# Substitutions in a minibinder against a bacterial phosphotransferase

A phenylalanine on a strand of the target, a bacterial phosphotransferase, offers an aromatic surface in a site that mixes hydrophobic side chains with many acidic ones. A 68-residue minibinder lays its first helix across this site, with a smaller contribution from its second.

Target sequence: MHDAAIHIRSATEADVEAVFHIRTSVKENHLSLEQMAAMGITPDAIREAIAAESCAWLAKADGKAVGFAMVDAEEGCVFAAFVLPEWEGRGLGRRLMAEAEASLFRRHETIWLETDGRSRASGFYAHLGWMPAATSGNGDVRFEKKRPRPGE

Starting binder: SEERRRAESRLFLKYWRFIEELNRRFSREIEYLERIGDEEAAEAAKELRMDVYRELSEMLAAVMEELR

The predicted pose of the binder on its target:
Amino acid sequence: MHDAAIHIRSATEADVEAVFHIRTSVKENHLSLEQMAAMGITPDAIREAIAAESCAWLAKADGKAVGFAMVDAEEGCVFAAFVLPEWEGRGLGRRLMAEAEASLFRRHETIWLETDGRSRASGFYAHLGWMPAATSGNGDVRFEKKRPRPGE
Amino acid sequence: SEERRRAESRLFLKYWRFIEELNRRFSREIEYLERIGDEEAAEAAKELRMDVYRELSEMLAAVMEELR
Repeated sequence: MHDAAIHIRSATEADVEAVFHIRTSVKENHLSLEQMAAMGITPDAIREAIAAESCAWLAKADGKAVGFAMVDAEEGCVFAAFVLPEWEGRGLGRRLMAEAEASLFRRHETIWLETDGRSRASGFYAHLGWMPAATSGNGDVRFEKKRPRPGE
Repeated sequence: SEERRRAESRLFLKYWRFIEELNRRFSREIEYLERIGDEEAAEAAKELRMDVYRELSEMLAAVMEELR
């Protein structure tokens, strides 16, 4: 089989360990388990957030969780989109972003994210139709995307 | 209450969003210091990062207590 069985779905409370594993396994802006514990990002806090509202999506390949995205729905922001290194370059990030965007556009006309302005991620977001809106002195670039018009 | 739990979860998501921003900033500075070979400054920045994370975690806990 040269194609994996891939699907994207809303995260559930049962996916908390997978979210932790993926977040601590990526190289970009890496966070260790020790760092996440120190900052108070705990399994229970994540579980409560997922239970309280639709804020997270999971990418699965051959039954294994290989990526996730998270949003701040009140703010209209995608703040996390991570795919395990061995699964990069296969369109999983695009599909995760599509779910996060659709969810945010139910409440927001314009949605946003921030990323390192020098990273390859800037080209990725531009390809998905996000537009740079601001740069900051700290090296981040704010990208924005407007809700698609009906019938398009 | 259900409304209180939702408020706590929304605050937590805002907090995690902010932490991801802060982590990007620390990572860039530490990588720069390591690239130029200033190992003493790089280690100091890593120590500062952990101190800041602990302080923010304590502030989050205090704010969450006020919500309850």

All structures and changes in binding described here come from computational prediction, and none from experiment. Each candidate is compared with the template, the best design up to that point. Substitutions always refer to the binder.

## R24M/R25N

R24M/R25N scores below the starting template. Binder R24 forms salt bridges with target E114 and D140, which neutral methionine cannot keep. Binder N25 hydrogen-bonds to target N138 and D140, but this apparently does not make up for the lost charge pairing.

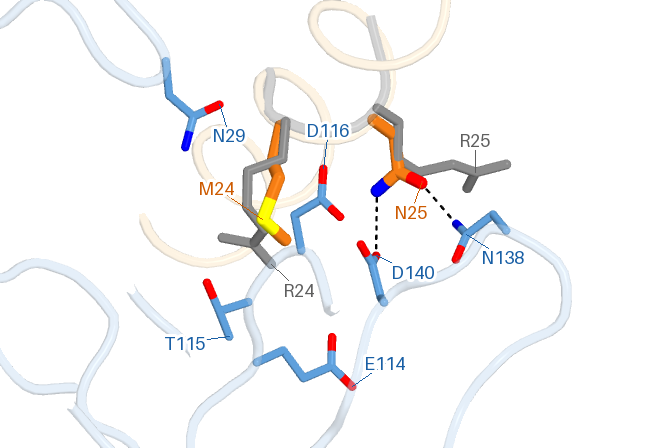
R24M/R25N near target E114, N138 and D140, with old side chains gray, new ones orange and target residues blue. The close-ups each come from a single predicted structure, whose polar contacts are dashed; some don't hold up in repeat predictions, and the text doesn't count them.

## W16F/R25N

W16F/R25N ranks about level with the template and is not retained. Phenylalanine reaches the same target residues as tryptophan (I41, I46, M70 and F79), so a smaller ring seems sufficient. R25N recurs without evident cost, pointing to R24M as the likelier cause of the previous loss.

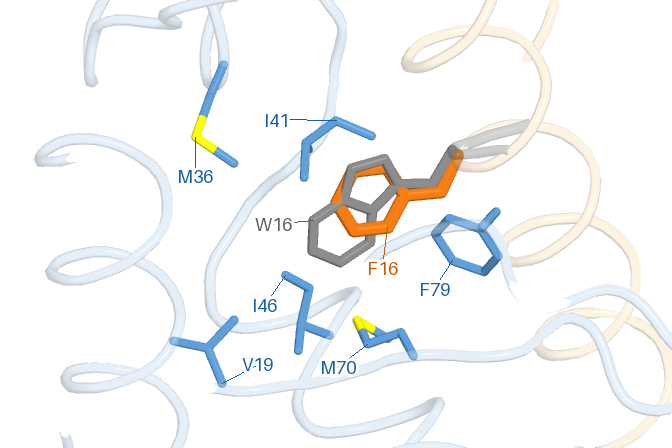
W16F among target I41, I46, M70 and F79.

## F12N/L13N

The calculation disfavors F12N/L13N. At binder position 12, asparagine gives up target I41 and I46. At 13 it loses target A49, E53 and C55, despite gaining a hydrogen bond to the V71 backbone. Small polar groups probably cover this largely hydrophobic surface poorly.

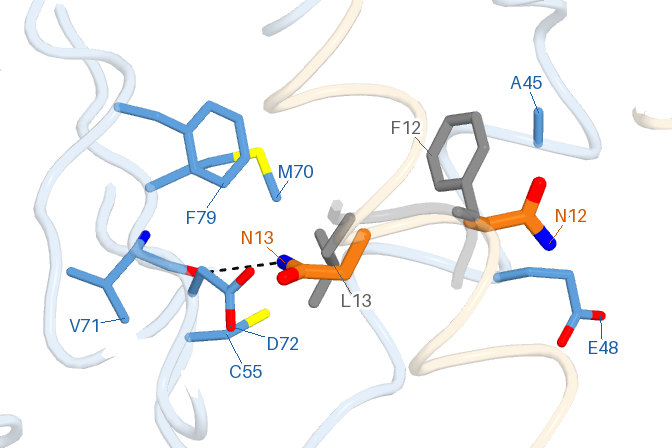
F12N/L13N beside target A45, E48, C55, V71 and F79.

## R6P/R24E

R6P/R24E is predicted to bind far worse. The binder cannot be placed reliably, so its new contacts are unknown. Glutamate at 24 would face the like charges of target E114 and D140, while proline could disturb the first helix; either may contribute.

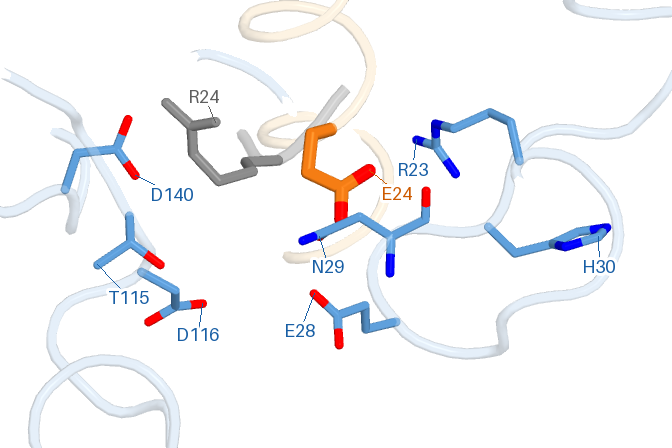
R24E, overlaid on the template's pose, near target N29, D116 and D140.

## L13K/R49H

With L13K/R49H, the design ranks worse. Binder K13 pairs with target E53 but leaves A49, and binder R24 loses its bridge to target E114. Binder R49 only grazed the target, so a charge in the hydrophobic setting of position 13 is the more plausible cause.

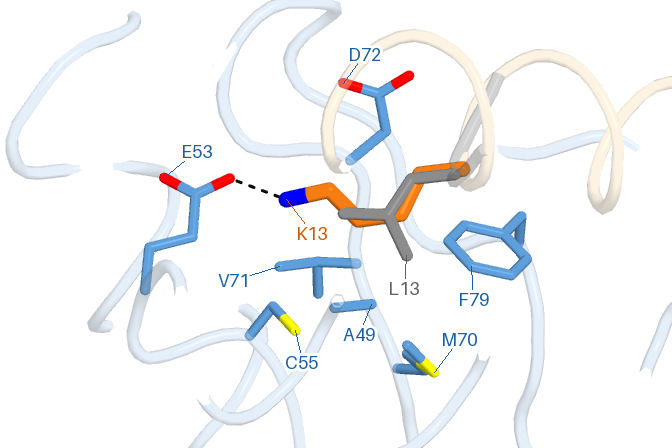
L13K among target A49, E53, C55 and F79.

## R6Y/E20I

R6Y/E20I is predicted to be damaging. Isoleucine removes the salt bridge from binder E20 to target R23 and makes only glancing contacts in return. That loss may outweigh the new contact between binder Y6 and target E53 and the bridges gained by binder R10.

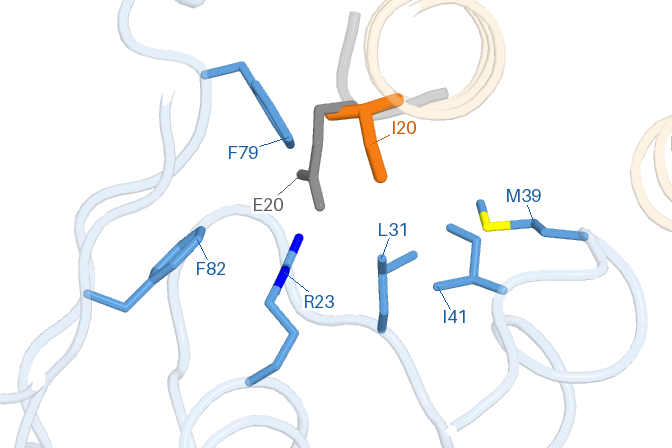
E20I near target R23, L31, M39 and I41.

## R10Y/E20I

R10Y/E20I scores far below the template. The bridge to target R23 is again absent, although binder I20 now meets target M39, and binder N23 loses its hydrogen bond to the target N29 backbone. Tyrosine at 10 still touches target E74, but removing a positive charge there may deepen the loss.

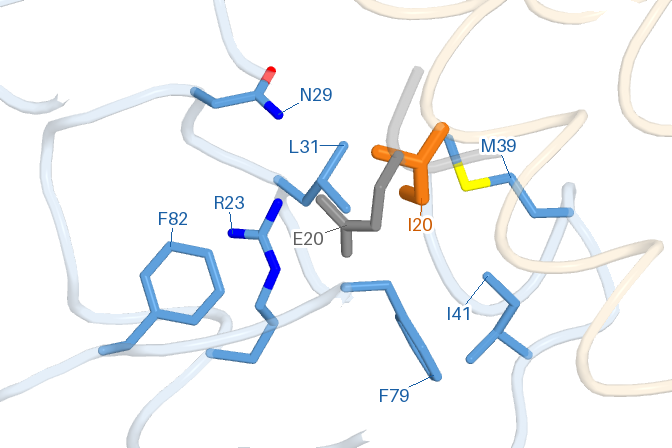
E20I with target R23, N29 and M39.

## W16Y/E21R

W16Y/E21R is predicted to bind better and becomes the template. Binder E21 sat near the like charges of target E114 and D140, whereas arginine forms a salt bridge with E114. Tyrosine keeps the hydrophobic partners of tryptophan. Turning repulsion into attraction is the likely benefit, though neither substitution is tested alone.

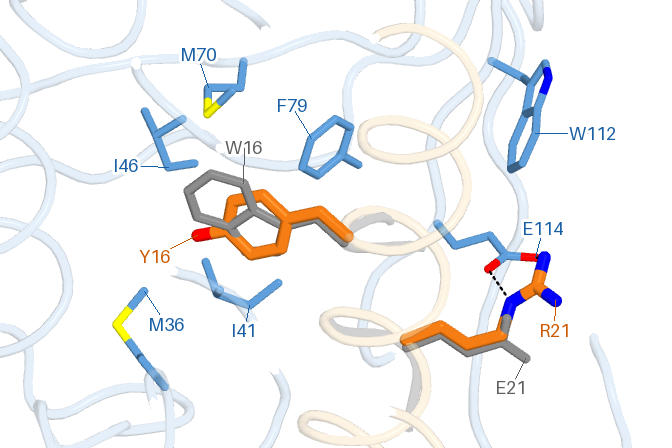
W16Y/E21R with target I41, I46, M70, F79 and E114.

## R17L/M50A

R17L/M50A is predicted to be tolerated, without displacing the template. Leucine loses the salt bridges to target D72 and E75 but still lies against them and against C77, F79 and W112. Binder A50 no longer reaches target Q35. Neither the bridges nor that contact appears essential.

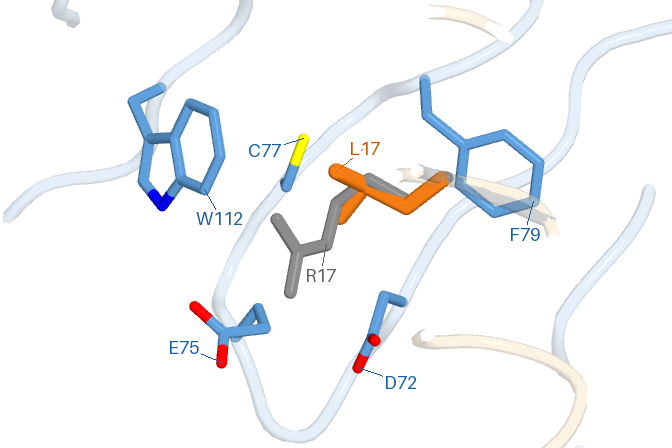
R17L beside target D72, E75, C77, F79 and W112.

## S27H/R54W

S27H/R54W leaves the ranking essentially unchanged and is set aside. Histidine adds contact with target H30, including a hydrogen bond to its backbone, and tryptophan settles against target A38. Lost salt bridges from binder R10 and R25 may offset these additions.

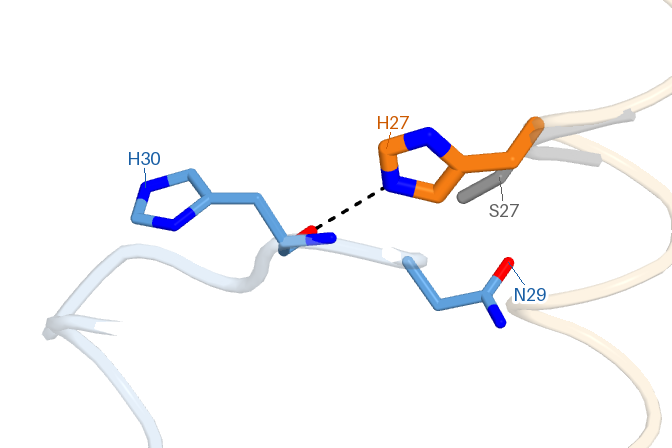
S27H next to target N29 and H30.

## E20L/R24M

E20L/R24M is disfavored by the calculation. Leucine keeps contact with target F79 but cannot pair with target R23, and methionine forfeits the bridges to target E114 and D140. As in earlier candidates, hydrophobic side chains seem poor replacements for these charges.

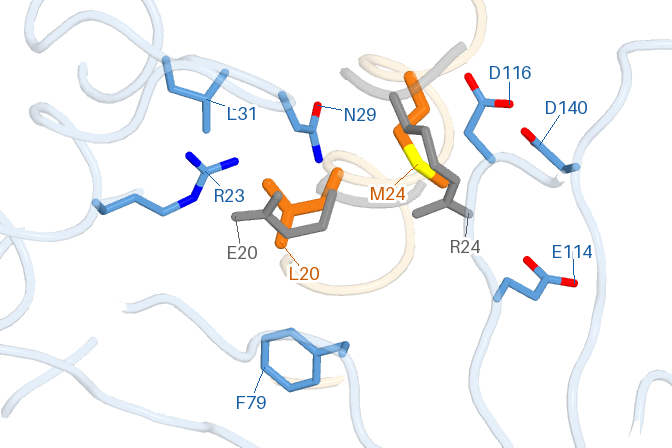
E20L/R24M near target R23, F79, E114 and D140.

## I19M/S57G

I19M/S57G scores above the template and is carried forward with W16Y/E21R. Methionine rests on target M39, as isoleucine did. Glycine, in the second helix, gives up a hydrogen bond to the target A38 backbone, yet binder M50 gains target E34 and A38, and binder Y53 gains target Q35. Removing the serine side chain may let this helix sit closer, although the two substitutions cannot be separated.

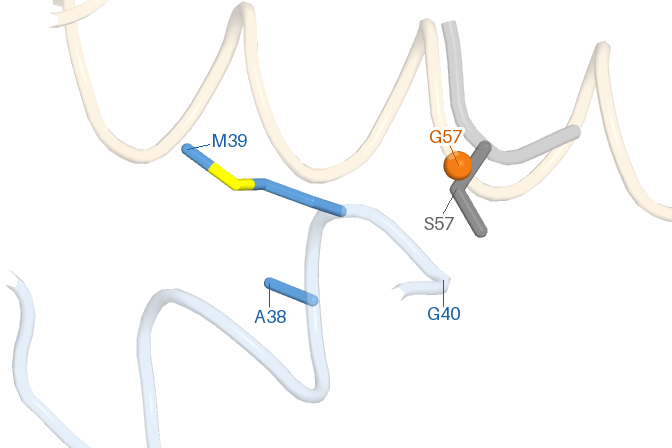
S57G opposite target A38, M39 and G40.

## R17N/M50S

R17N/M50S scores about the same as the new template, which stands. Asparagine retains only target F79 from the broad footprint of arginine, and serine makes no lasting contact where methionine met target E34, Q35 and A38. The contacts do not explain why these losses cost so little, and the result cautions against crediting binder M50 for the preceding gain.

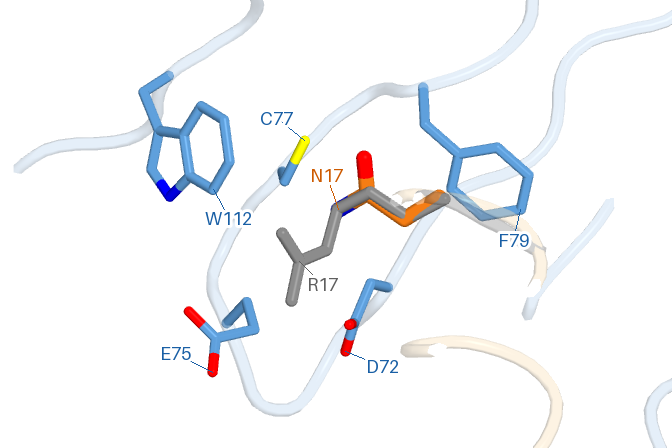
R17N near target D72, E75, F79 and W112.

## S9A/R10K

The calculation is indifferent to S9A/R10K, and the template is kept. Alanine stays on target A49 but drops a hydrogen bond to the E48 backbone. Lysine touches target E53 without the bridges that arginine made to E53 and E74, suggesting that these particular bonds are dispensable.

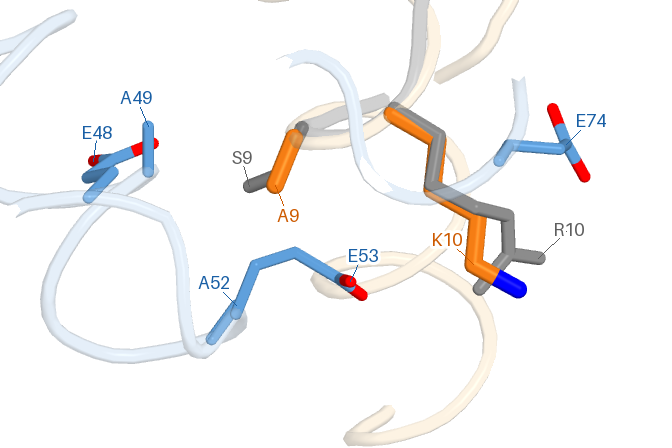
S9A/R10K beside target E48, A49, E53 and E74.

## R6I/F12W

R6I/F12W ranks worse than the template. Binder position 6 remains peripheral. Tryptophan keeps the partners of phenylalanine and adds a hydrogen bond to the target G40 backbone, but binder Y16 loses target I46, and binder R10 and L13 no longer pack against target E53. The larger ring may displace its neighbors.

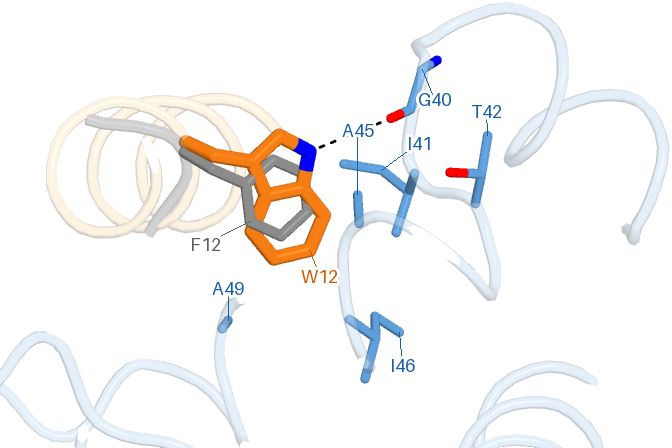
F12W among target G40, I41, A45, I46 and A49.

## L13Y/R25P

Weaker binding is predicted for L13Y/R25P. Tyrosine hydrogen-bonds to the backbone of target E53 and C55, but binder Y16 again loses target I46. Proline scarcely reaches target N138 and lacks the amide hydrogen that a helix uses. Crowding at 13, distortion at 25, or both could be responsible.

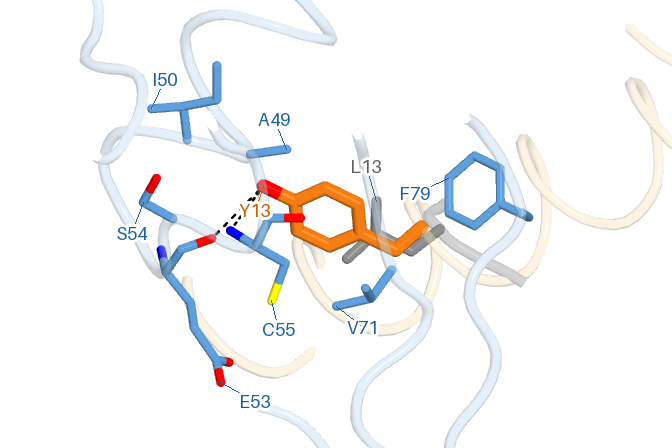
L13Y among target A49, E53, C55 and F79.

## R10H/Y15V

R10H/Y15V scores below the template. Histidine exchanges salt bridges to target E53 and E74 for hydrogen bonds. Valine loses the packing of tyrosine on target M39 and I41, along with its hydrogen bond to the M39 backbone. Since the R10K candidate tolerates losing those bridges, Y15V is the stronger suspect, although histidine also carries less charge than lysine.

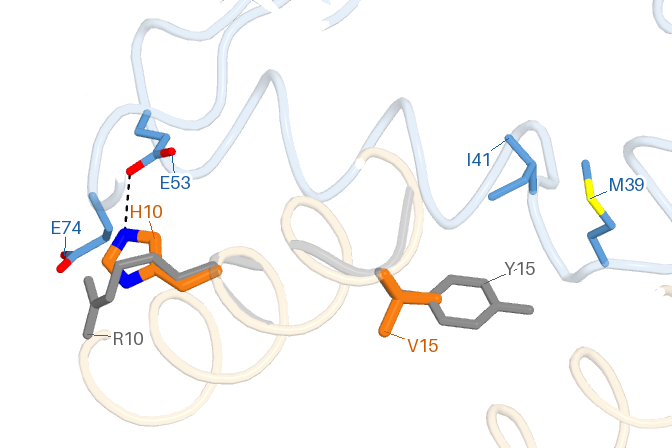
R10H/Y15V with target M39, I41, E53 and E74.

## W16Y/I19M/E21R/S57G

The best design overall carries W16Y/I19M/E21R/S57G. It ranks far better than the starting binder, and its interface is predicted with confidence.

Final binder: SEERRRAESRLFLKYYRFMERLNRRFSREIEYLERIGDEEAAEAAKELRMDVYRELGEMLAAVMEELR

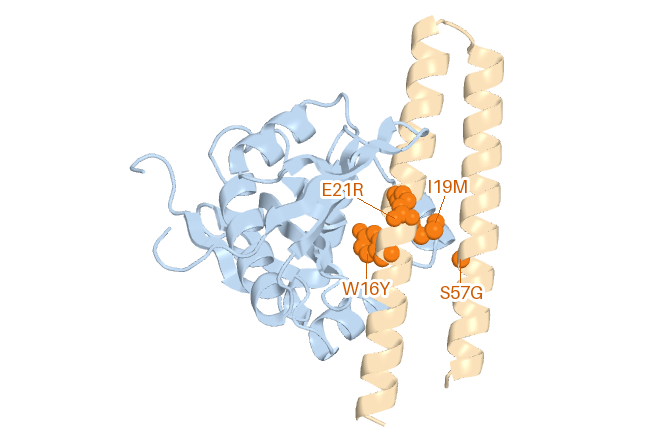
The final complex, with the target pale blue, the binder pale orange and the side chains that differ from the start as orange spheres.

The predictions favor a first helix with a hydrophobic face fitted to target I41, I46, A49, M70 and F79. On the binder, this means phenylalanine at 12, leucine at 13 and an aromatic ring at 16, with tyrosine at 15 covering target M39. They also favor complementary charges: glutamate at binder position 20 for target R23, and arginines at 21 and 24 for the target's acidic patch around E114 and D140. Methionine at 19 and glycine at 57 are favored as a pair near target M39, while binder positions 9, 17, 27, 50 and 54 appear permissive.

Because the substitutions come in pairs, what to avoid is partly inferred. The calculation disfavors candidates with polar or bulkier residues at binder positions 12 and 13, valine at 15, a hydrophobic residue at 20, a neutral or acidic residue at 24, or proline within the first helix.